# Designing a minibinder against precorrin-2 dehydrogenase

The starting design is a 75-residue minibinder that lays a strand and a helix against precorrin-2 dehydrogenase from Euryarchaeota.

Target sequence: MIPLMLDLAGRRVLIFGGGDVGARKAAYFEHEAEVTVISRSFSPALDDLAIRRQKVDLSTLADEELRTLLQDAFLVVAATSDPGLNDRIGRMCAERGILFNNAAGEPGDVTIPSVVRGRNYLVAISTRGKSPAVSRYLRMQLEAEYADLDLMIDLQDEVRSMLKEIEPVQAKRSRALWSILGDEEIWRTLASDYDRARTLAIERYLYA

Starting binder: SSKLKITGKERYVYPVDNDDNGDGKDDFVVVFVYNLEYDGVPVNVVVVFDISDDDVDDVDDYEDEAEMILLLLFR

Computed backbone of the complex, before any changes:
Amino acid sequence: MIPLMLDLAGRRVLIFGGGDVGARKAAYFEHEAEVTVISRSFSPALDDLAIRRQKVDLSTLADEELRTLLQDAFLVVAATSDPGLNDRIGRMCAERGILFNNAAGEPGDVTIPSVVRGRNYLVAISTRGKSPAVSRYLRMQLEAEYADLDLMIDLQDEVRSMLKEIEPVQAKRSRALWSILGDEEIWRTLASDYDRARTLAIERYLYA
Amino acid sequence: SSKLKITGKERYVYPVDNDDNGDGKDDFVVVFVYNLEYDGVPVNVVVVFDISDDDVDDVDDYEDEAEMILLLLFR
């Protein structure tokens, strides 16, 4: 399995299932693609997303009707509570060469990784569907560190710019930036007083 | 000692379609793909930075930042 960066602008992404799982998948694509969520009911988590809703009871659809729903889809996510239905959708995607992600059931063609997105960065993590305990741990670490990580990267970017003006040796710049990363007082200060955290970083590691 | 072991690393720099009007300044995406082991479990991590044309010569500084992010995530 290899990572790909895809431009989904103007592409149709279908998500089967309007529960909390479907909503998380819809949120992943909402600003990147033309997203439609297909379900008989919809979680409130979908209310604020830039997506289309289509109310359909999939449990009663014939295969030909389901194939009509799949028309022109670039990528499909099966996120219903019925693994058998998810697998049925996947088989129809395979017949038509449509990229498929299965939230619960037989693995599809694509994996949606755990992602943290900041102002200047994105981190995507996958264990390739192995070691659910490690995958859960890493997702929890990302979620716990998200707000502080974004602030630390802002701090690192500011200090790096200052260091480039006064220290031409990259190894010395790296040593200073690594020292900031290991300073727990700076970490504790970031969320409440960014300017103080910056002052601590400068005083301790740039001119000391 | 550390539970984290980097077993593979790849670096990519891509120009991104800049503004729609072609003002002559390009933005870039720097992508680092890491193959890791965490406590013996293989993990793939992709770290992506949006960078300006002014910073494209400083990719080694972003590689350091990506490695710093990895150590934070796995501490």

The binder's third strand pairs with a target strand, forming backbone hydrogen bonds to the target's Leu122, Ala124 and Ser126. The binder's helix rests against target helices, meeting hydrophobic residues such as Leu138, Leu142 and Trp178. Its acidic beginning and the preceding loop face the target's Arg160, Lys164 and Arg173.

All structures and binding changes here come from a computational model, not from measurement. Each step modifies the template, meaning the best design so far.

## Step 1

What happens when Glu65 to Leu and Met68 to Ala are made in the binder's helix?

Prediction: The pair scores above the starting design and becomes the template. Glu65 sits near the target's like-charged Asp157, whereas Leu65 nestles against the target's Ile153 and Leu181. Ala68 gives up methionine's contacts with the target's Leu177, Trp178 and Leu181. Trading repulsion for hydrophobic contact may outweigh that loss, though neither substitution is tested alone.

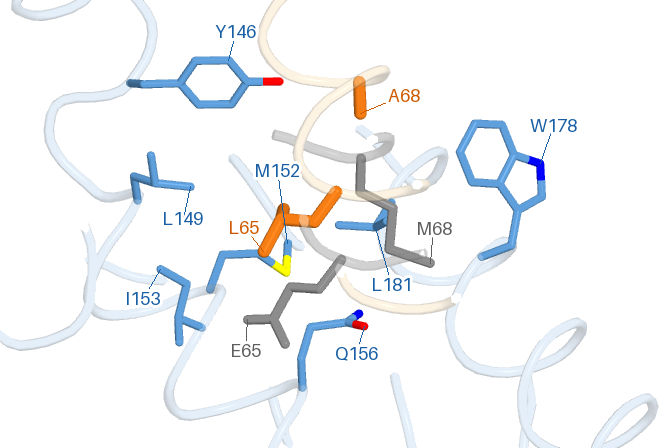
Glu65 to Leu and Met68 to Ala near the target's Ile153, Trp178 and Leu181, with old side chains gray, new ones orange and target residues blue. Here and below, any dashes link polar atoms that lie close in one sampled model; the text goes by what most predictions agree on, which may be fewer bonds.

## Step 2

How does Asp58 to Trp fare in the loop before the binder's helix?

Prediction: Predicted binding is about the same, and the template stays. Aspartate forms salt bridges with the target's Lys164 and Arg173; tryptophan lies against those residues instead. The binder's Asp61 shifts its salt bridge from the target's Arg160 to Arg173, so the region may compensate by rearranging.

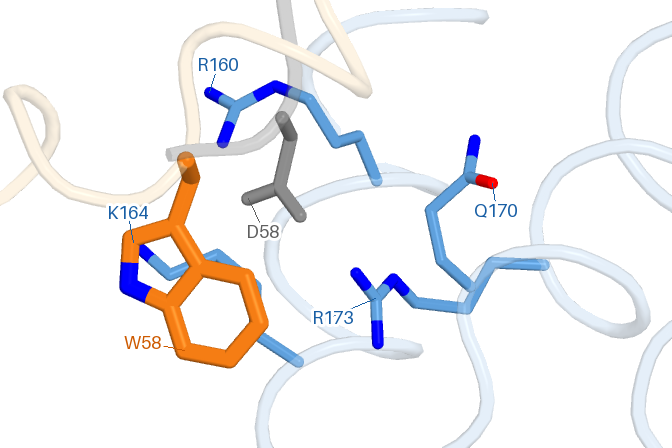
Asp58 to Trp beside the target's Arg160, Lys164 and Arg173.

## Step 3

What follows from Phe49 to Met in the binder's pairing strand and Tyr62 to Trp in its helix?

Prediction: Together they are predicted to weaken binding and are dropped. Phe49 contacts the target's Tyr121 and Ile153, while methionine only grazes Asn120 and Tyr121. Trp62 stays against the target's Asp157 and Arg160 without tyrosine's hydrogen bonds. Looser strand packing or the larger ring could be responsible.

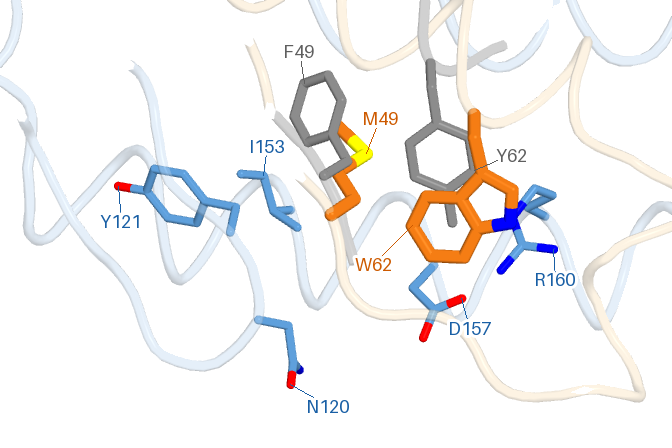
Phe49 to Met and Tyr62 to Trp with the target's Tyr121, Ile153, Asp157 and Arg160.

## Step 4

What about Val46 to Ile in the binder's strand, with Phe74 to Ile at the end of its helix?

Prediction: The variant scores about level with the template and is not kept. Ile46 preserves valine's contact with the target's Pro3 and its backbone bond to Ala124. Ile74 loses phenylalanine's contact with the target's Leu138, suggesting that this contact is dispensable or offset.

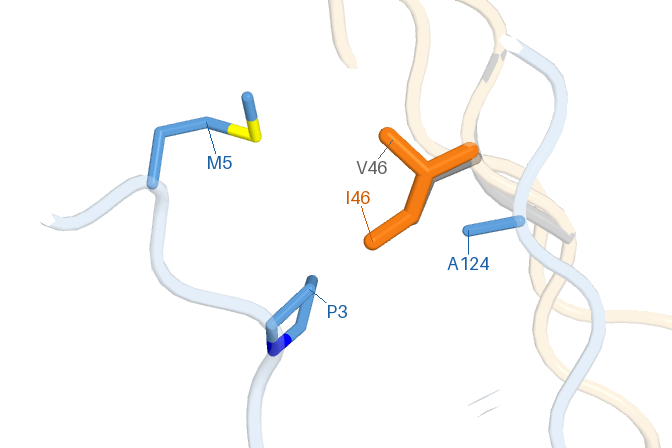
Val46 to Ile near the target's Pro3, Met5 and Ala124.

## Step 5

What does Asn44 to Asp do in the binder's pairing strand?

Prediction: Predicted binding is improved, and Asp44 joins the template. The backbone bond to the target's Ser126 remains, while the new carboxylate settles against the target's Arg128 in a salt bridge. The two side chains are nearly the same size, so complementary charge is the likely reason.

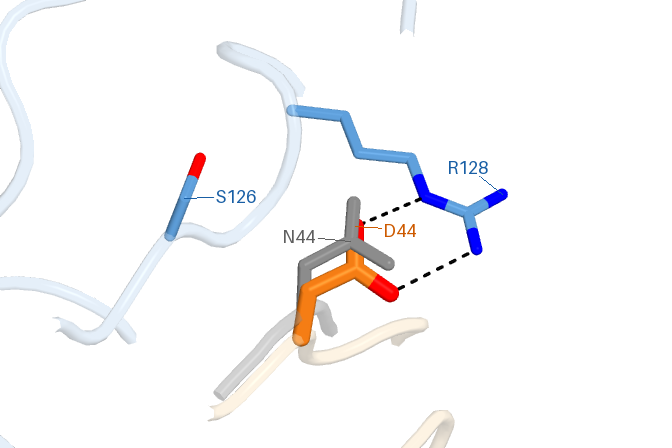
Asn44 to Asp beside the target's Ser126 and Arg128.

## Step 6

How does the same binder strand respond to Val41 to Tyr and Val43 to Ser?

Prediction: This design scores far below the template and is discarded. Tyr41 keeps contact with the target's Val134 but exchanges Thr127 for Ser131. Position 43 only brushes the target, including Val134 and Leu138, with either side chain. These contacts hardly explain so large a drop; losing valines, which favor strands, may unsettle the binder.

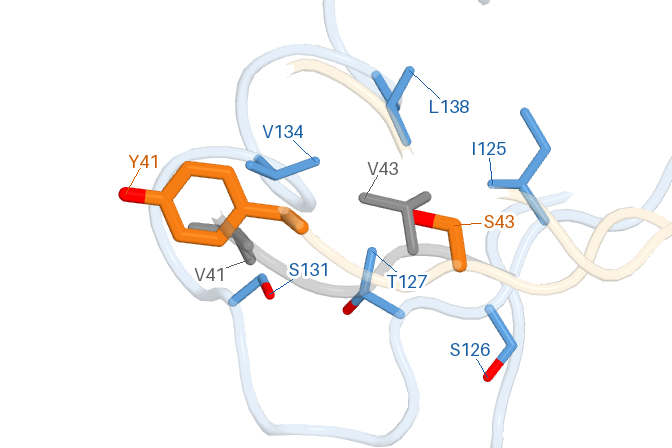
Val41 to Tyr and Val43 to Ser near the target's Thr127, Ser131, Val134 and Leu138.

## Step 7

What is the effect of Asp44 to Gln in the binder's strand plus Tyr62 to Ala in its helix?

Prediction: Predicted binding is reduced, so neither is retained. Neutral Gln44 keeps the backbone bond and reaches the target's Pro3, but loses the salt bridge to Arg128. Ala62 lacks tyrosine's packing and hydrogen bond with the target's Arg160. The lost charge pair fits step 5, although both substitutions may contribute.

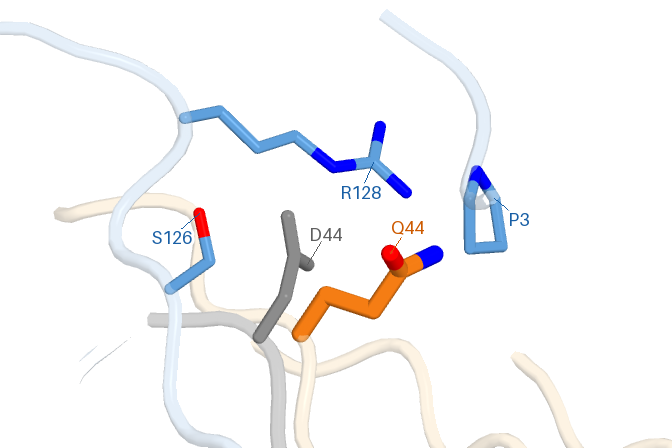
Asp44 to Gln with the target's Pro3, Ser126 and Arg128.

## Step 8

How do Tyr62 to Trp and Leu72 to Phe perform in the binder's helix?

Prediction: They score below the template, which stands. Trp62 again touches the target's Asp157 and Arg160 without hydrogen bonding. Phe72 keeps leucine's contact with the target's Trp187 and adds Glu145. Both designs containing Trp62 fall behind, hinting that it fits poorly, but each carries another substitution.

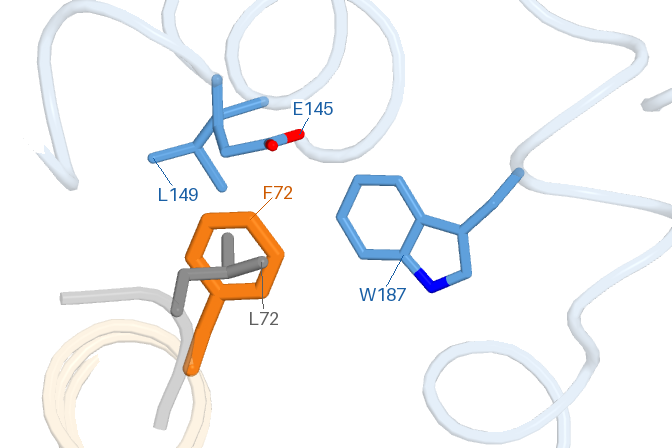
Leu72 to Phe near the target's Glu145, Leu149 and Trp187.

## Step 9

What comes of Asp64 to Met in the binder's helix?

Prediction: Predicted binding is essentially unchanged, and Asp64 stays. Methionine still meets the target's Trp178 and also reaches Ser174, while the binder's Asp44 loses close packing with the target's Arg128. Any benefit from the longer side chain seems small or cancelled out.

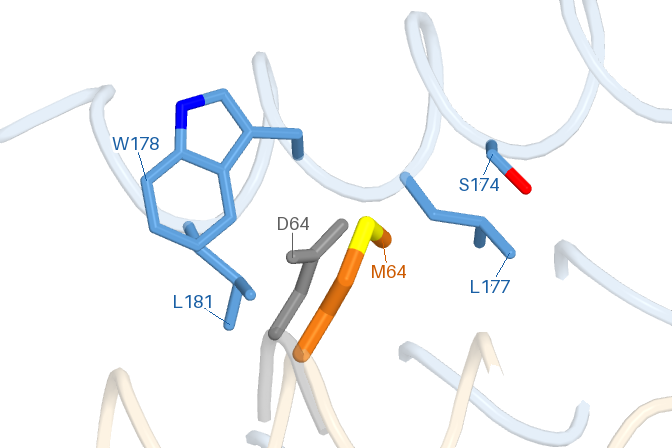
Asp64 to Met beside the target's Ser174, Leu177 and Trp178.

## Step 10

Where do Asp61 to Ser and Leu73 to Ile, both in the binder's helix, leave the design?

Prediction: The pair is predicted to strengthen binding, and both are carried forward. Position 61 remains against the target's Leu177 but switches its hydrogen bond from Ser174 to Arg160. Ile73 retains contact with the target's Leu142 and adds Leu138. Isoleucine's branching may suit this hydrophobic patch, and serine may ease charge crowding in an acidic binder segment; their shares cannot be separated.

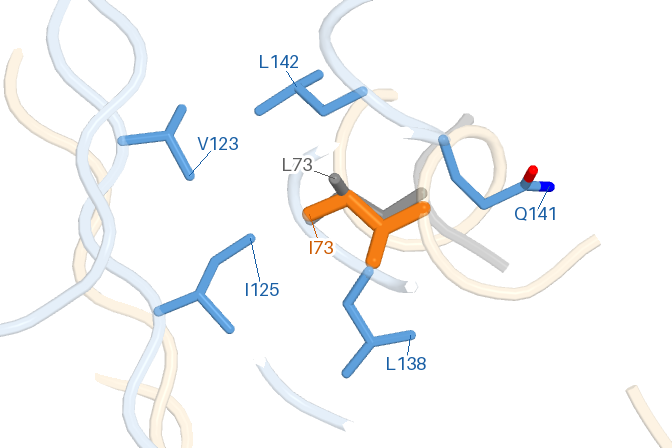
Leu73 to Ile among the target's Val123, Leu138 and Leu142.

## Step 11

What results from Val47 to Arg in the binder's strand and Ile73 to Ser in its helix?

Prediction: Predicted binding is sharply reduced, and both are dropped. Arg47 still contacts the target's Val123, but places a charge beside a nonpolar residue. Ser73 loses isoleucine's fit against the target's Leu138 and Leu142 and merely skims the surface. Either change could disrupt the hydrophobic center of the interface.

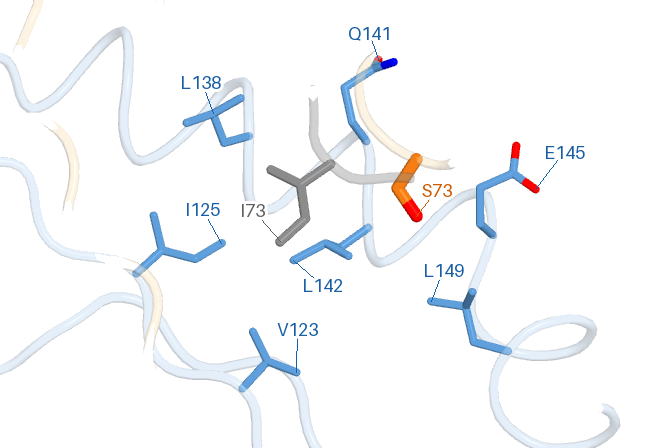
Ile73 to Ser near the target's Leu138, Gln141, Leu142 and Glu145.

## Step 12

How is Leu72 to Lys received in the binder's helix?

Prediction: It scores on a par with the template, which keeps leucine. Both side chains lie along the target's Glu145 and Trp187. Lysine's long hydrocarbon stem probably stands in for leucine, with its charge tolerated near the glutamate.

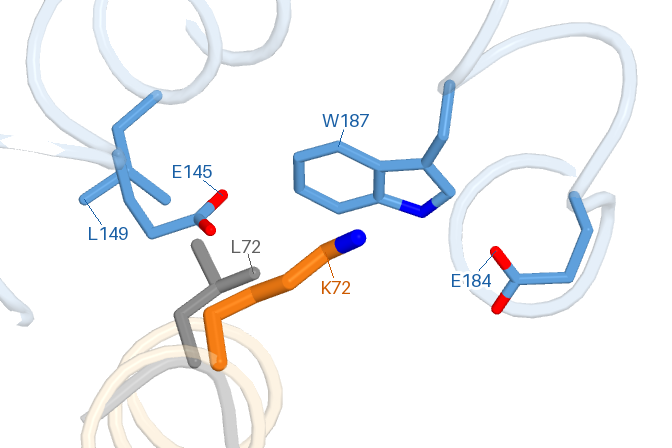
Leu72 to Lys with the target's Glu145, Glu184 and Trp187.

## Step 13

What if the binder's helix ends with Ile73 to Lys and Phe74 to Asp?

Prediction: The combination is predicted to weaken binding and is set aside. Lys73 leaves the target's Leu138 and Leu142 for Trp178, suggesting a shifted pose. Asp74 loses phenylalanine's contact with Leu138 and finds no lasting partner. Charged residues appear poorly matched to this nonpolar patch.

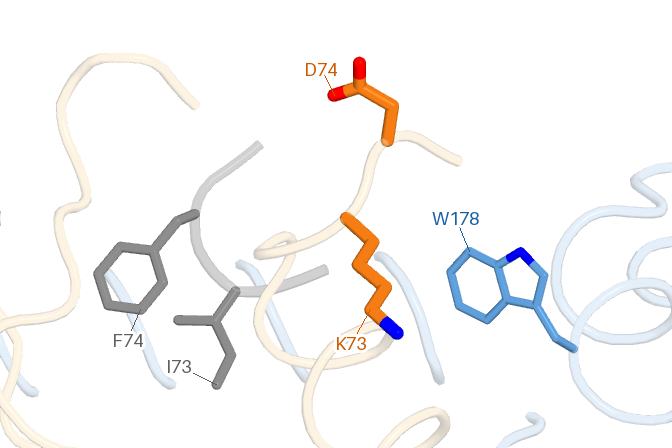
Ile73 to Lys and Phe74 to Asp with the target's Trp178, the old binder overlaid on the new pose.

## Step 14

How do Val45 to Glu and Phe49 to Met play out in the binder's pairing strand?

Prediction: The variant scores below the template and is not adopted. Glu45 presses against the target's Val123 and Ile125, which valine touches only lightly, but putting a carboxylate there probably costs favorable interactions with water. Met49 again loosens contact with the target's Tyr121 and may share the blame.

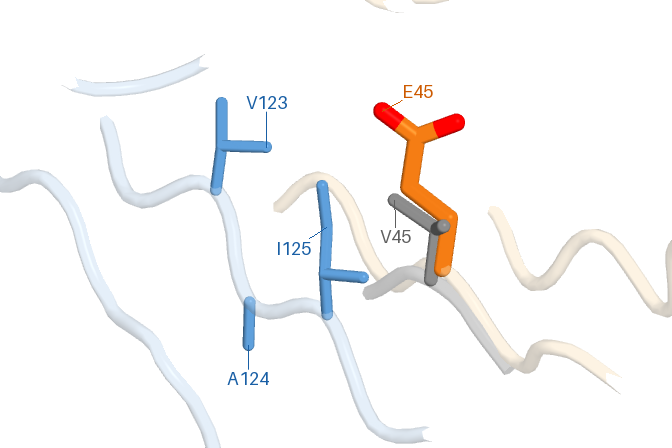
Val45 to Glu beside the target's Val123, Ala124 and Ile125.

## Step 15

What do Asp60 to Asn and Ile73 to Phe bring to the binder's helix?

Prediction: Predicted binding is reduced, leaving the template in place. Position 60 has only glancing contact with the target's Gln170 and Ser174 either way. Phe73 keeps the target's Leu142 and reaches Val123 and Glu145, but loses Leu138. The ring's shape is the likelier cause, though it is not tested alone.

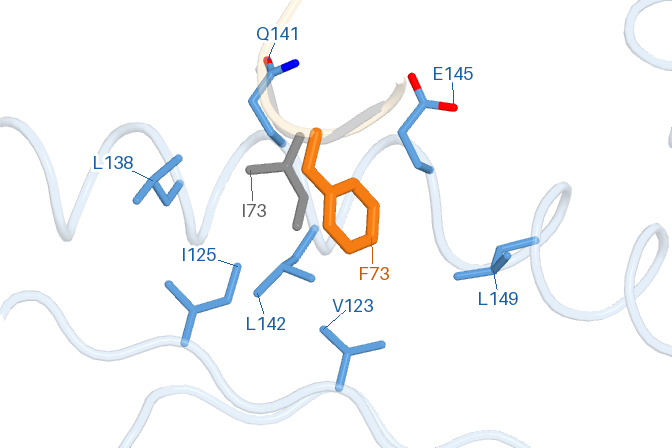
Ile73 to Phe among the target's Val123, Leu138, Leu142 and Glu145.

## Step 16

What happens with Tyr62 to Phe in the binder's helix?

Prediction: Predicted binding holds about steady, and tyrosine stays. Phenylalanine cannot make tyrosine's hydrogen bonds to the target's Asp157 and Arg160, yet its ring still rests on Arg160. The hydroxyl therefore seems dispensable, and its loss is unlikely to explain steps 3, 7 and 8.

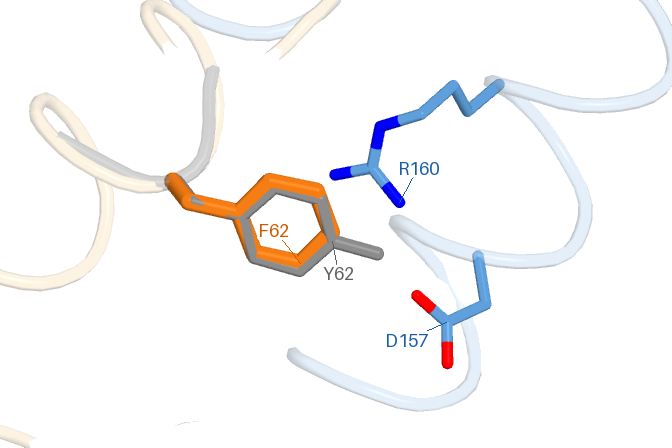
Tyr62 to Phe beside the target's Asp157 and Arg160.

## The final design

The best design is the template from step 10, which scores far above the start and has a confidently predicted interface. It carries Asn44 to Asp, Asp61 to Ser, Glu65 to Leu, Met68 to Ala and Leu73 to Ile.

Final binder: SSKLKITGKERYVYPVDNDDNGDGKDDFVVVFVYNLEYDGVPVDVVVVFDISDDDVDDVDSYEDLAEAILLLIFR

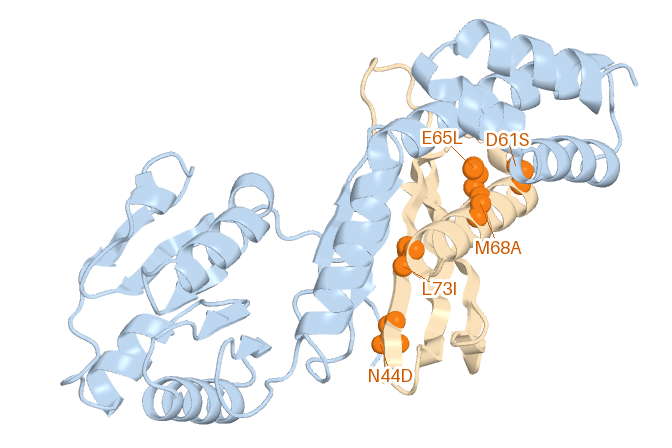
The final complex, with the target pale blue, the binder pale orange and side chains that differ from the start as orange spheres.

## What does this target want from a binder?

The predictions favor a strand paired to the target through the backbone of binder positions 44, 46 and 48. Aspartate at 44, facing the target's Arg128, is the only gain traced to a single substitution. The favored strand keeps valines at 41, 43, 45 and 47, and phenylalanine at 49 against the target's Tyr121.

In the binder's helix, they favor leucine at 65 against the target's Ile153 and isoleucine at 73 against Leu138 and Leu142, accompanied by small residues at binder positions 61 and 68. Tyrosine or phenylalanine suits position 62, beside the target's Arg160. Binder positions 58, 64 and 72 each tolerate a very different side chain.

The predictions argue against an acid at binder position 65, polar or charged residues at 43, 45, 47 and 73, methionine at 49, tryptophan or alanine at 62, and bulky rings at 41 and 73. Because these cautions come from paired substitutions, each remains an inference.